# Designing a minibinder against Campylobacter LolA

The target was LolA, the outer membrane lipoprotein carrier protein of Campylobacter.

Target sequence: MKKIFLILVFLVNSYSSDEERLKNMIKIGNISGDFNQTKVLTSFKNPIKSEGVFKIYDKTFEQNTTKPFKASIKVNKDGVFEYKDGNFIKINSNFDEELFLNIFTLNFDKLKQNFDYKLEFEDGWRVILKPTGIMAKIFKNIEIYGKNHVKKIILNESNGDQTIYNFFNIK

Starting binder: SIVDELERIRKQKKKILDDLLDALEDDDDDNGFDLVSFLLVLFSFSDAQFERLIEAYKNGDGDDFFADDE

Computed backbone of the complex, before any changes:
């Protein structure tokens, strides 16, 4: 009787949710790497492609596009900045400065407010998001794929446009 | 024209950025990786990218941005 009870308690205590499993697979901290991006626009026959490098440090995200033109963007708690003439110049946005401190947080409780989602685990993780409410006017669906970090994002917009991000050589 | 269509698309994508910003303003949680915040960053870069693409087409350099035919 007592041994059977201990076995049942042990089995219950060893179970964790898929959301917690995914959250524990993502490493938070300073990283850098390469990216490429493809935009498929329904108005045009050919996609738009770009590439460059990125960094995440101290709750700051920097993207340095190297092709087709050099461009640098920095995002932190103070806003969004573009590098122009030797300085990062704030691009006007109506950010609440505190919102951006959560830029690298995956929060499934907040996702439920705007998306239905499905988690899959095979050689890493995959999140398939189907928008609800207002977000359904913007996105048909969103797919996110990763291992220790986000590696691929596919944005399928309701108008048929598609954006594909790949992040690789992540250190 | 190509420029007019690109300007229309840029305006459309900027509205997405604004809608993502609105979705984040009611957020008071401080937990880990946030997908909506990550999407915000990616769409912020999209606006800057469209600005440069439009400038390239105005200057006659636009074909450098498109990939080969599929």
């Amino acid at each position: 009787m007592k041994k059977i009870f201990l076995i049942l308690v042990f089995l219950v205590n060893s179970y964790s949710s898929d959301e917690e499993r995914l959250k524990n697979m993502i490493k938070i901290g300073n990283i850098s790497g390469d990216f490429n991006q493809t935009k498929v626009l329904t108005s045009f026959k050919n996609p738009i492609k770009s590439e460059g490098v990125f960094k995440i440090y101290d709750k700051t995200f920097e993207q340095n596009t190297t092709k087709p033109f050099k461009a640098s963007i920095k995002v932190n708690k103070d806003g969004v900045f573009e590098y122009k003439d030797g300085n990062f110049i704030k691009i006007n946005s109506n950010f609440d400065e505190e919102l951006f401190l959560n830029i690298f947080t995956l929060n499934f409780d907040k996702l439920k407010q705007n998306f239905d989602y499905k988690l899959e685990f095979e050689d890493g993780w995959r999140v398939i998001l189907k928008p609800t409410g207002i977000m359904a006017k913007i996105f048909k669906n969103i797919e996110i794929y990763g291992k220790n970090h986000v590696k691929k994002i596919i944005l399928n917009e309701s108008n048929g446009d598609q954006t594909i991000y790949n992040f690789f050589n992540i250190k | 024209s190509i420029v007019d269509e690109l300007e229309r698309i840029r305006k459309q994508k900027k509205k997405i950025l604004d809608d993502l910003l609105d979705a984040l303003e009611d957020d008071d949680d401080d937990n880990g990786f946030d997908l909506v915040s990550f999407l915000l960053v990616l769409f912020s870069f999209s606006d800057a990218q469209f600005e440069r693409l439009i400038e390239a087409y105005k200057n006659g350099d636009g074909d450098d941005f498109f990939a080969d035919d599929e």

All structures here were computed rather than measured, and each change in binding reflects how a structure prediction model rated that variant's interface.

## Helix 1 and the middle of helix 2

The first design made the mutation L6→D in binder helix 1, where the leucine lay against target F44. Predicted affinity fell sharply, and the model could not place the binder reliably. Aspartate probably made a poor partner for an aromatic ring, being both short and charged.

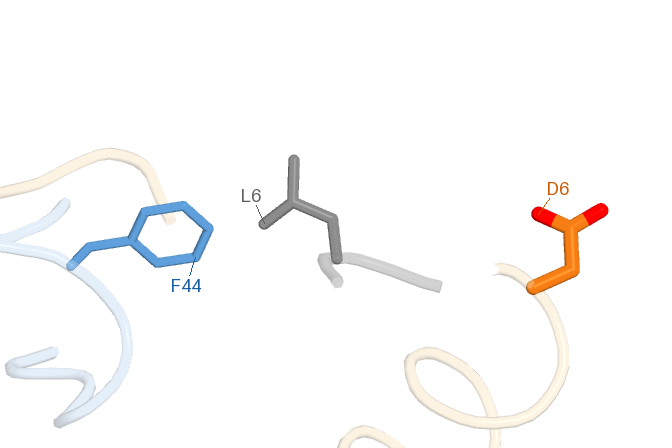
L6→D overlaid on the earlier pose beside target F44, with the old side chain gray, the new one orange and target residues blue. Throughout, dashed lines are the polar contacts of just the one model drawn; the text follows the consensus of the predictions, so the two can differ.

Next came L40→G and F43→Y in helix 2. L40 had rested on target F95, while F43 only grazed target F139 and E157. The modelled interface improved, and this design became the baseline. Y43 packed against F139 and hydrogen-bonded to E157, whereas G40 gave up most of the F95 contact. Tyrosine plausibly suited a site with both aromatic and acidic neighbors, though neither mutation was tried alone.

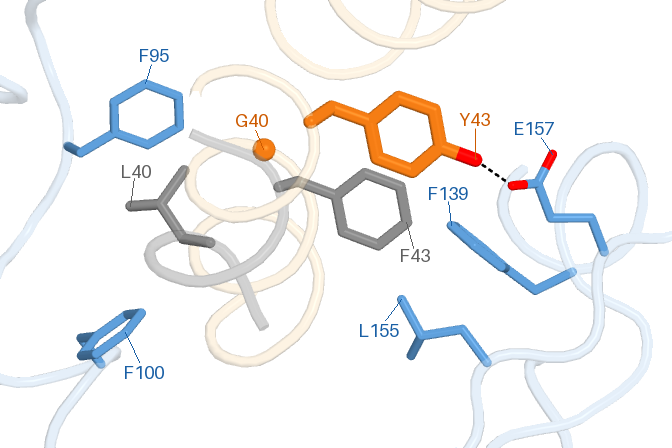
F43→Y and L40→G among target F95, F139, L155 and E157.

## The edges of the interface

A23→E altered a helix 1 alanine that brushed target I134, and the accompanying E51→Q removed a helix 2 charge close to target E82. The pair was predicted to bind worse and was dropped. E23 formed a salt bridge with target K137, and Q51 just reached target K84. These favorable-looking changes did not explain the result, although binder I9 and F50 both lost packing elsewhere.

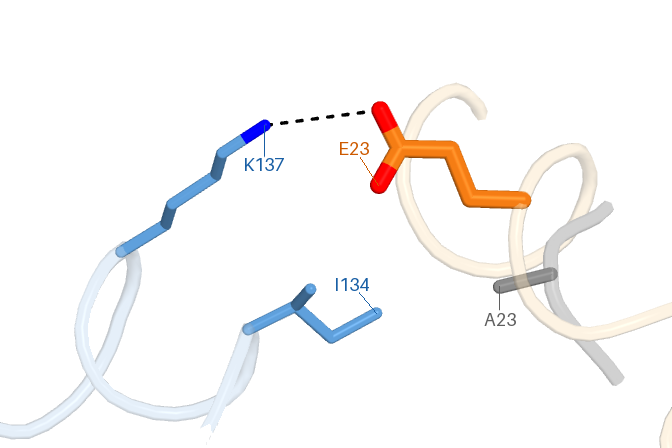
A23→E near target I134 and K137, with the old binder overlaid on the new pose.

D69→I, in helix 3, replaced an aspartate with no consistent target contact in the baseline. Predicted affinity rose, and the mutation was kept. I69 settled against target I48 and K49, probably supplying nonpolar surface where the carboxylate had offered little.

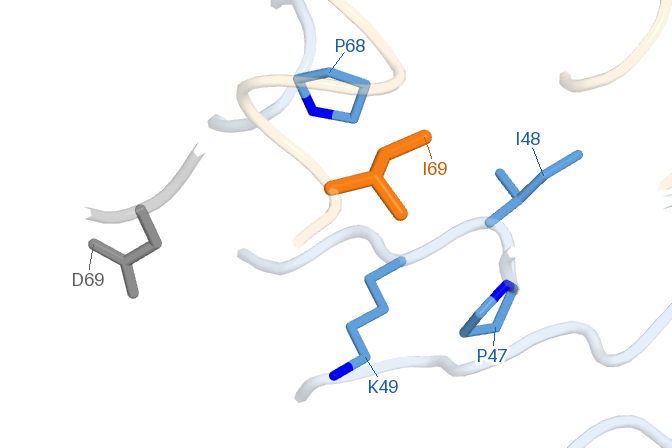
D69→I beside target P47, I48, K49 and P68, with the old binder overlaid on the new pose.

## Helix 2 and its neighboring loops

F45→L changed a helix 2 ring that sat against target F61, I73, V75 and V80. The binder became far less likely to bind, by the model, which found no dependable pose. Leucine is hydrophobic too, so the site seemed to need phenylalanine's size or flat shape as well.

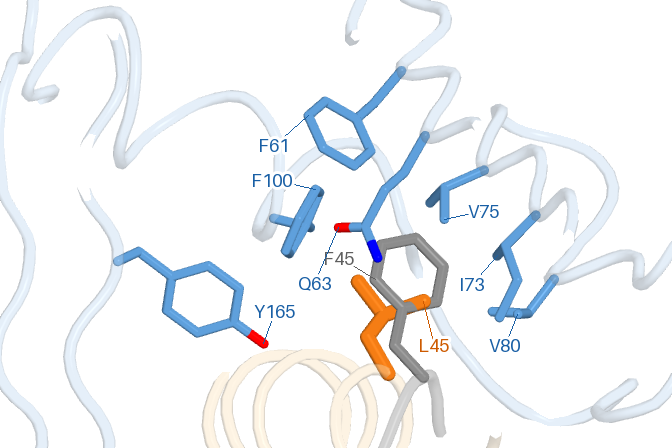
F45→L amid target F61, Q63, I73, V75, V80 and Y165.

Further back along that helix, F38→K replaced a ring contacting target F100, I103 and I153. The modelled interface deteriorated severely, leaving no trustworthy placement. Burying a charge among those nonpolar residues would likely have been costly.

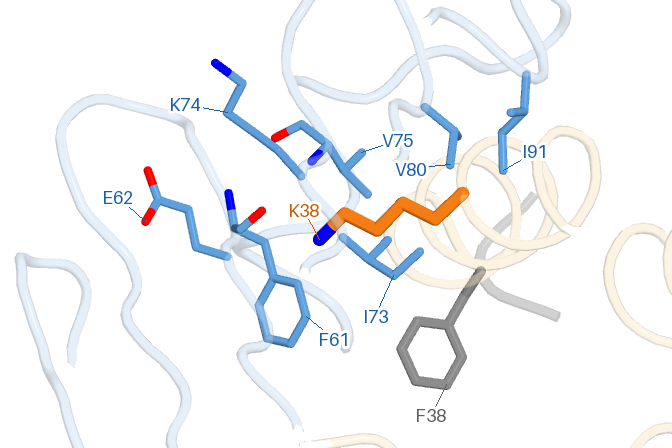
F38→K overlaid on the earlier pose, with target F61, I73, V75 and V80 drawn.

Another design combined L35→Y, F50→N and F66→L. In helix 2, L35 had touched target L111, F115 and L129, and F50 had touched target K39 and L41; F66 in helix 3 had leaned on target F44. It was predicted to bind far worse, with no settled pose. Tyrosine may have crowded the L35 pocket, or the loss of the rings may have weakened packing, but the effects could not be separated.

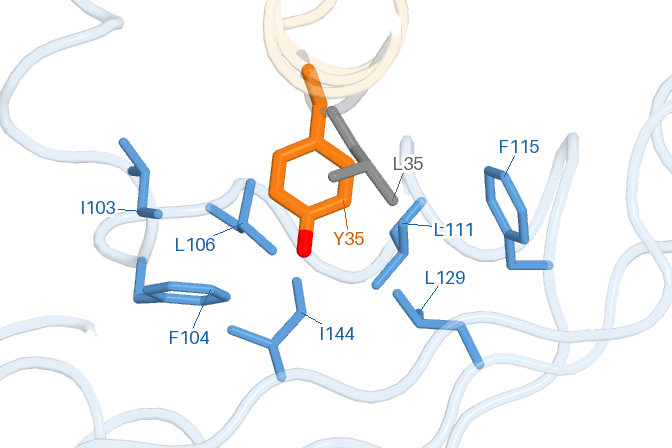
L35→Y overlaid on the earlier pose among target L111, F115, L129 and I144.

Glutamines then entered together as S37→Q, S46→Q and E70→Q. In helix 2, S37 had skimmed target F95 and D96, and S46 had hydrogen-bonded to target K39; the terminal E70 had no stable partner. The combination was predicted to boost binding and became the baseline. Q37 reached target L99, and Q46 kept the K39 bond while also packing against it. Q70 hydrogen-bonded to the backbone of target S43 and F44 and lay on F44 and K45. Longer reach may have helped at the former serines, but no single mutation could be credited.

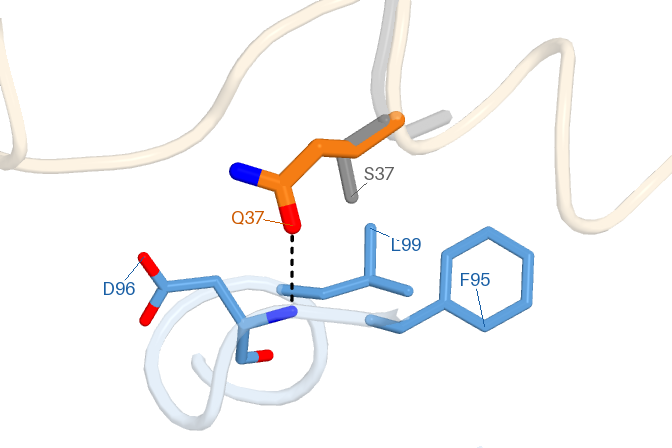
S37→Q beside target F95, D96 and L99.

F33→R, F38→Y and L39→S followed as one design. Loop residue F33 had contacted target T105, F38 target I103 and I153, and L39 target F139, I142 and L155. Predicted affinity fell steeply, and the binder's position became uncertain. Each mutation added polarity to a hydrophobic stretch, a likely cause consistent with F38→K, though their shares were unknown.

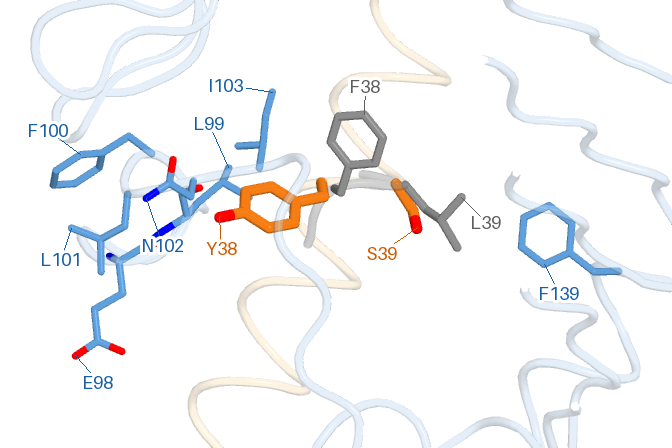
F38→Y and L39→S overlaid on the earlier pose near target F100, I103 and F139.

## Where helices 1 and 2 meet the target

L20→W enlarged a helix 1 residue resting on target M135. The model predicted much worse binding. The tryptophan still touched M135 and also reached target F139, but binder L39 lost its own contact with F139. The bulky ring may have competed with helix 2 for space.

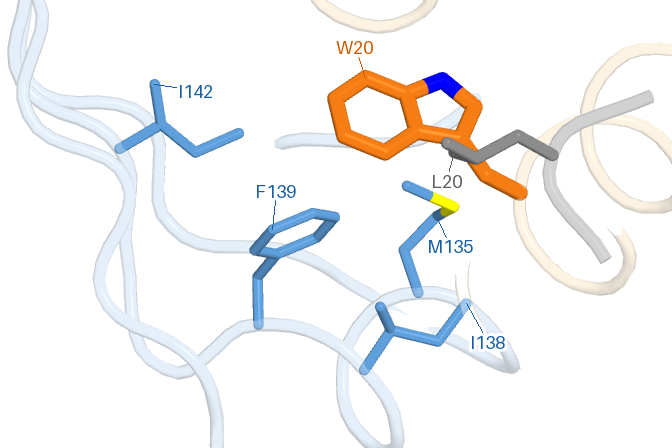
L20→W among target M135, I138, F139 and I142.

D29→S was paired with F45→Y. Loop residue D29 had packed on target K110 with a backbone hydrogen bond, while F45 was surrounded by target F61, Q63, I73, K74, V75 and V80. The modelled interface deteriorated. S29 made no lasting contact, and Y45 hydrogen-bonded to target Q63 and T65 but left F61, V75 and V80. New polar bonds may not have repaid the lost packing, although D29→S could also have been responsible.

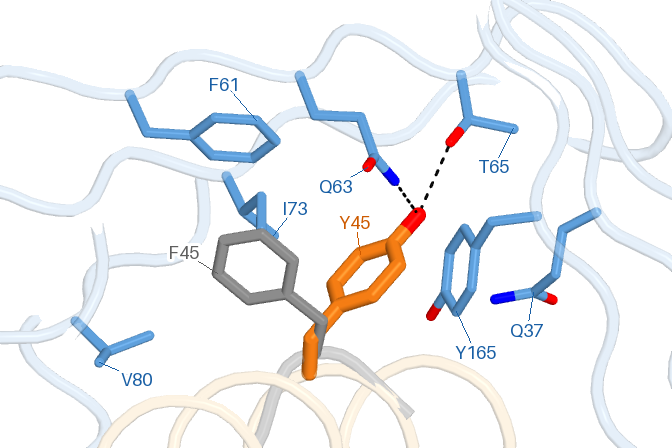
F45→Y with target F61, Q63, T65, I73 and V80.

L17→D, in helix 1, replaced a leucine in only glancing contact with target N92. This mutation was predicted to diminish binding greatly. D17 found no regular partner, and binder E5 and K13 lost contacts with target S43 and E157, respectively. The leucine's own target contact could not explain so large an effect; it may have supported the binder's fold.

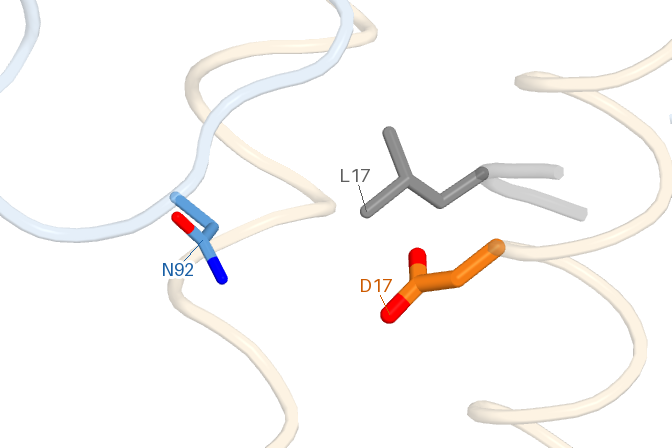
L17→D near target N92.

## Helix 2 against the target's strands

S44→F changed a binder serine that touched target V80 and hydrogen-bonded to target N92. This design was more likely to bind, by the model, and took over as the baseline. The new ring packed against target V80, I91, N92 and F95. It apparently filled a largely hydrophobic space, which outweighed losing the hydrogen bond.

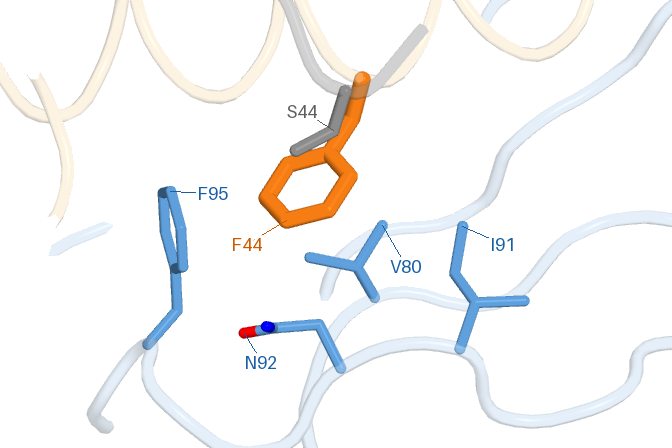
S44→F among target V80, I91, N92 and F95.

R52→K kept the charge of an arginine that formed a salt bridge with target E82, hydrogen-bonded to the backbone of target K70 and Y83, and touched target A71. Predicted affinity fell. K52 merely rested on target F69. Lysine's single amino group probably could not reproduce the network made by arginine's broad guanidinium.

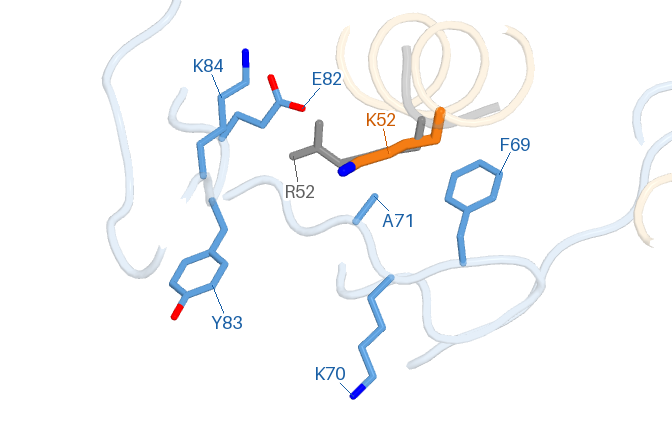
R52→K with target F69, K70, A71, E82 and Y83.

D34→E, F44→Y and I69→V were tried together. Binder D34 had lain on target K110, and binder F44 on target V80, I91, N92 and F95. I69 had packed on target F44 and I48, with a backbone bond to K45. The modelled interface deteriorated badly and the pose shifted. E34 retained K110, but Y44 held only I91 and F95, and V69 only target F44. The added hydroxyl or the shorter valine may have loosened the fit, but neither was isolated.

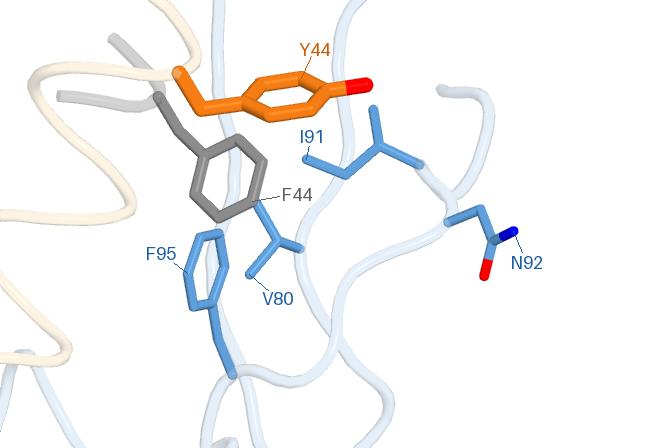
F44→Y with target V80, I91, N92 and F95.

V41→F enlarged a binder valine nestled against target F61, V75, F95 and L99. It was predicted to bind worse and was not kept. F41 retained those partners and added target Q63 and I73, while binder R52 lost its salt bridge to E82. Binder F45 already used Q63 and I73, so crowding may have nudged the helix.

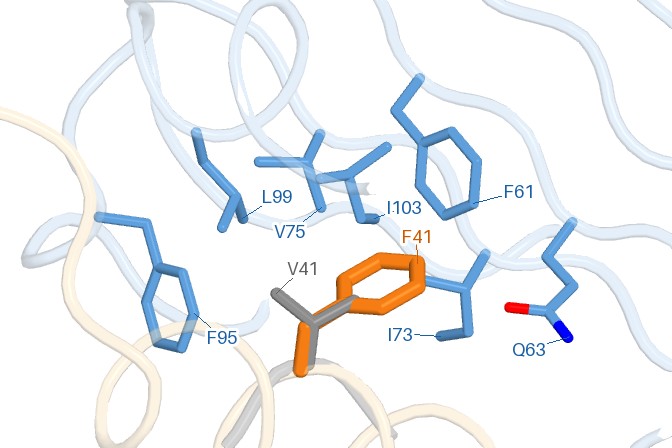
V41→F among target F61, Q63, I73, V75, F95 and L99.

## What LolA wants from a binder

The best design was the one that introduced S44→F, and it also carried S37→Q, L40→G, F43→Y, S46→Q, D69→I and E70→Q. Its modelled interface was confident, and it was predicted to bind far better than the start.

Final binder: SIVDELERIRKQKKKILDDLLDALEDDDDDNGFDLVQFLGVLYFFQDAQFERLIEAYKNGDGDDFFADIQ

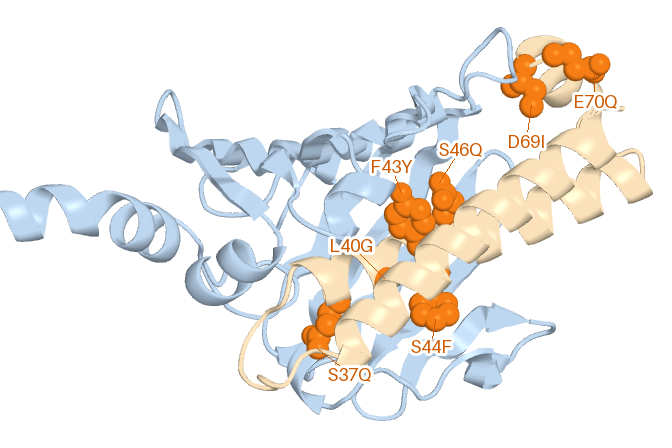
The final complex, with the target pale blue, the binder pale orange and side chains that differ from the start as orange spheres.

The predictions favor a closely fitted hydrophobic surface on binder helix 2. Single mutations support phenylalanine at 38 against target I103 and I153, at 44 against V80, I91 and F95, and at 45 against the strands around I73, with the smaller valine at 41. Leucines at 35 and 39 also contact nonpolar patches, though they were changed only in combinations.

Outside that core, the model prefers binder leucines at 6, 17 and 20, isoleucine at 69 near target I48, and arginine at 52 to engage target E82 and the nearby backbone. Tyrosine at 43 and glutamines at 37, 46 and 70 have support only as parts of groups.

The predictions argue against putting charge at binder positions 6, 17 or 38, shrinking the ring at 45, and enlarging residues 20 or 41. Designs that added hydroxyls to the rings at 38, 44 or 45 also fared worse, always alongside other mutations. Extra contacts alone did not ensure better predicted binding, especially when existing ones were lost.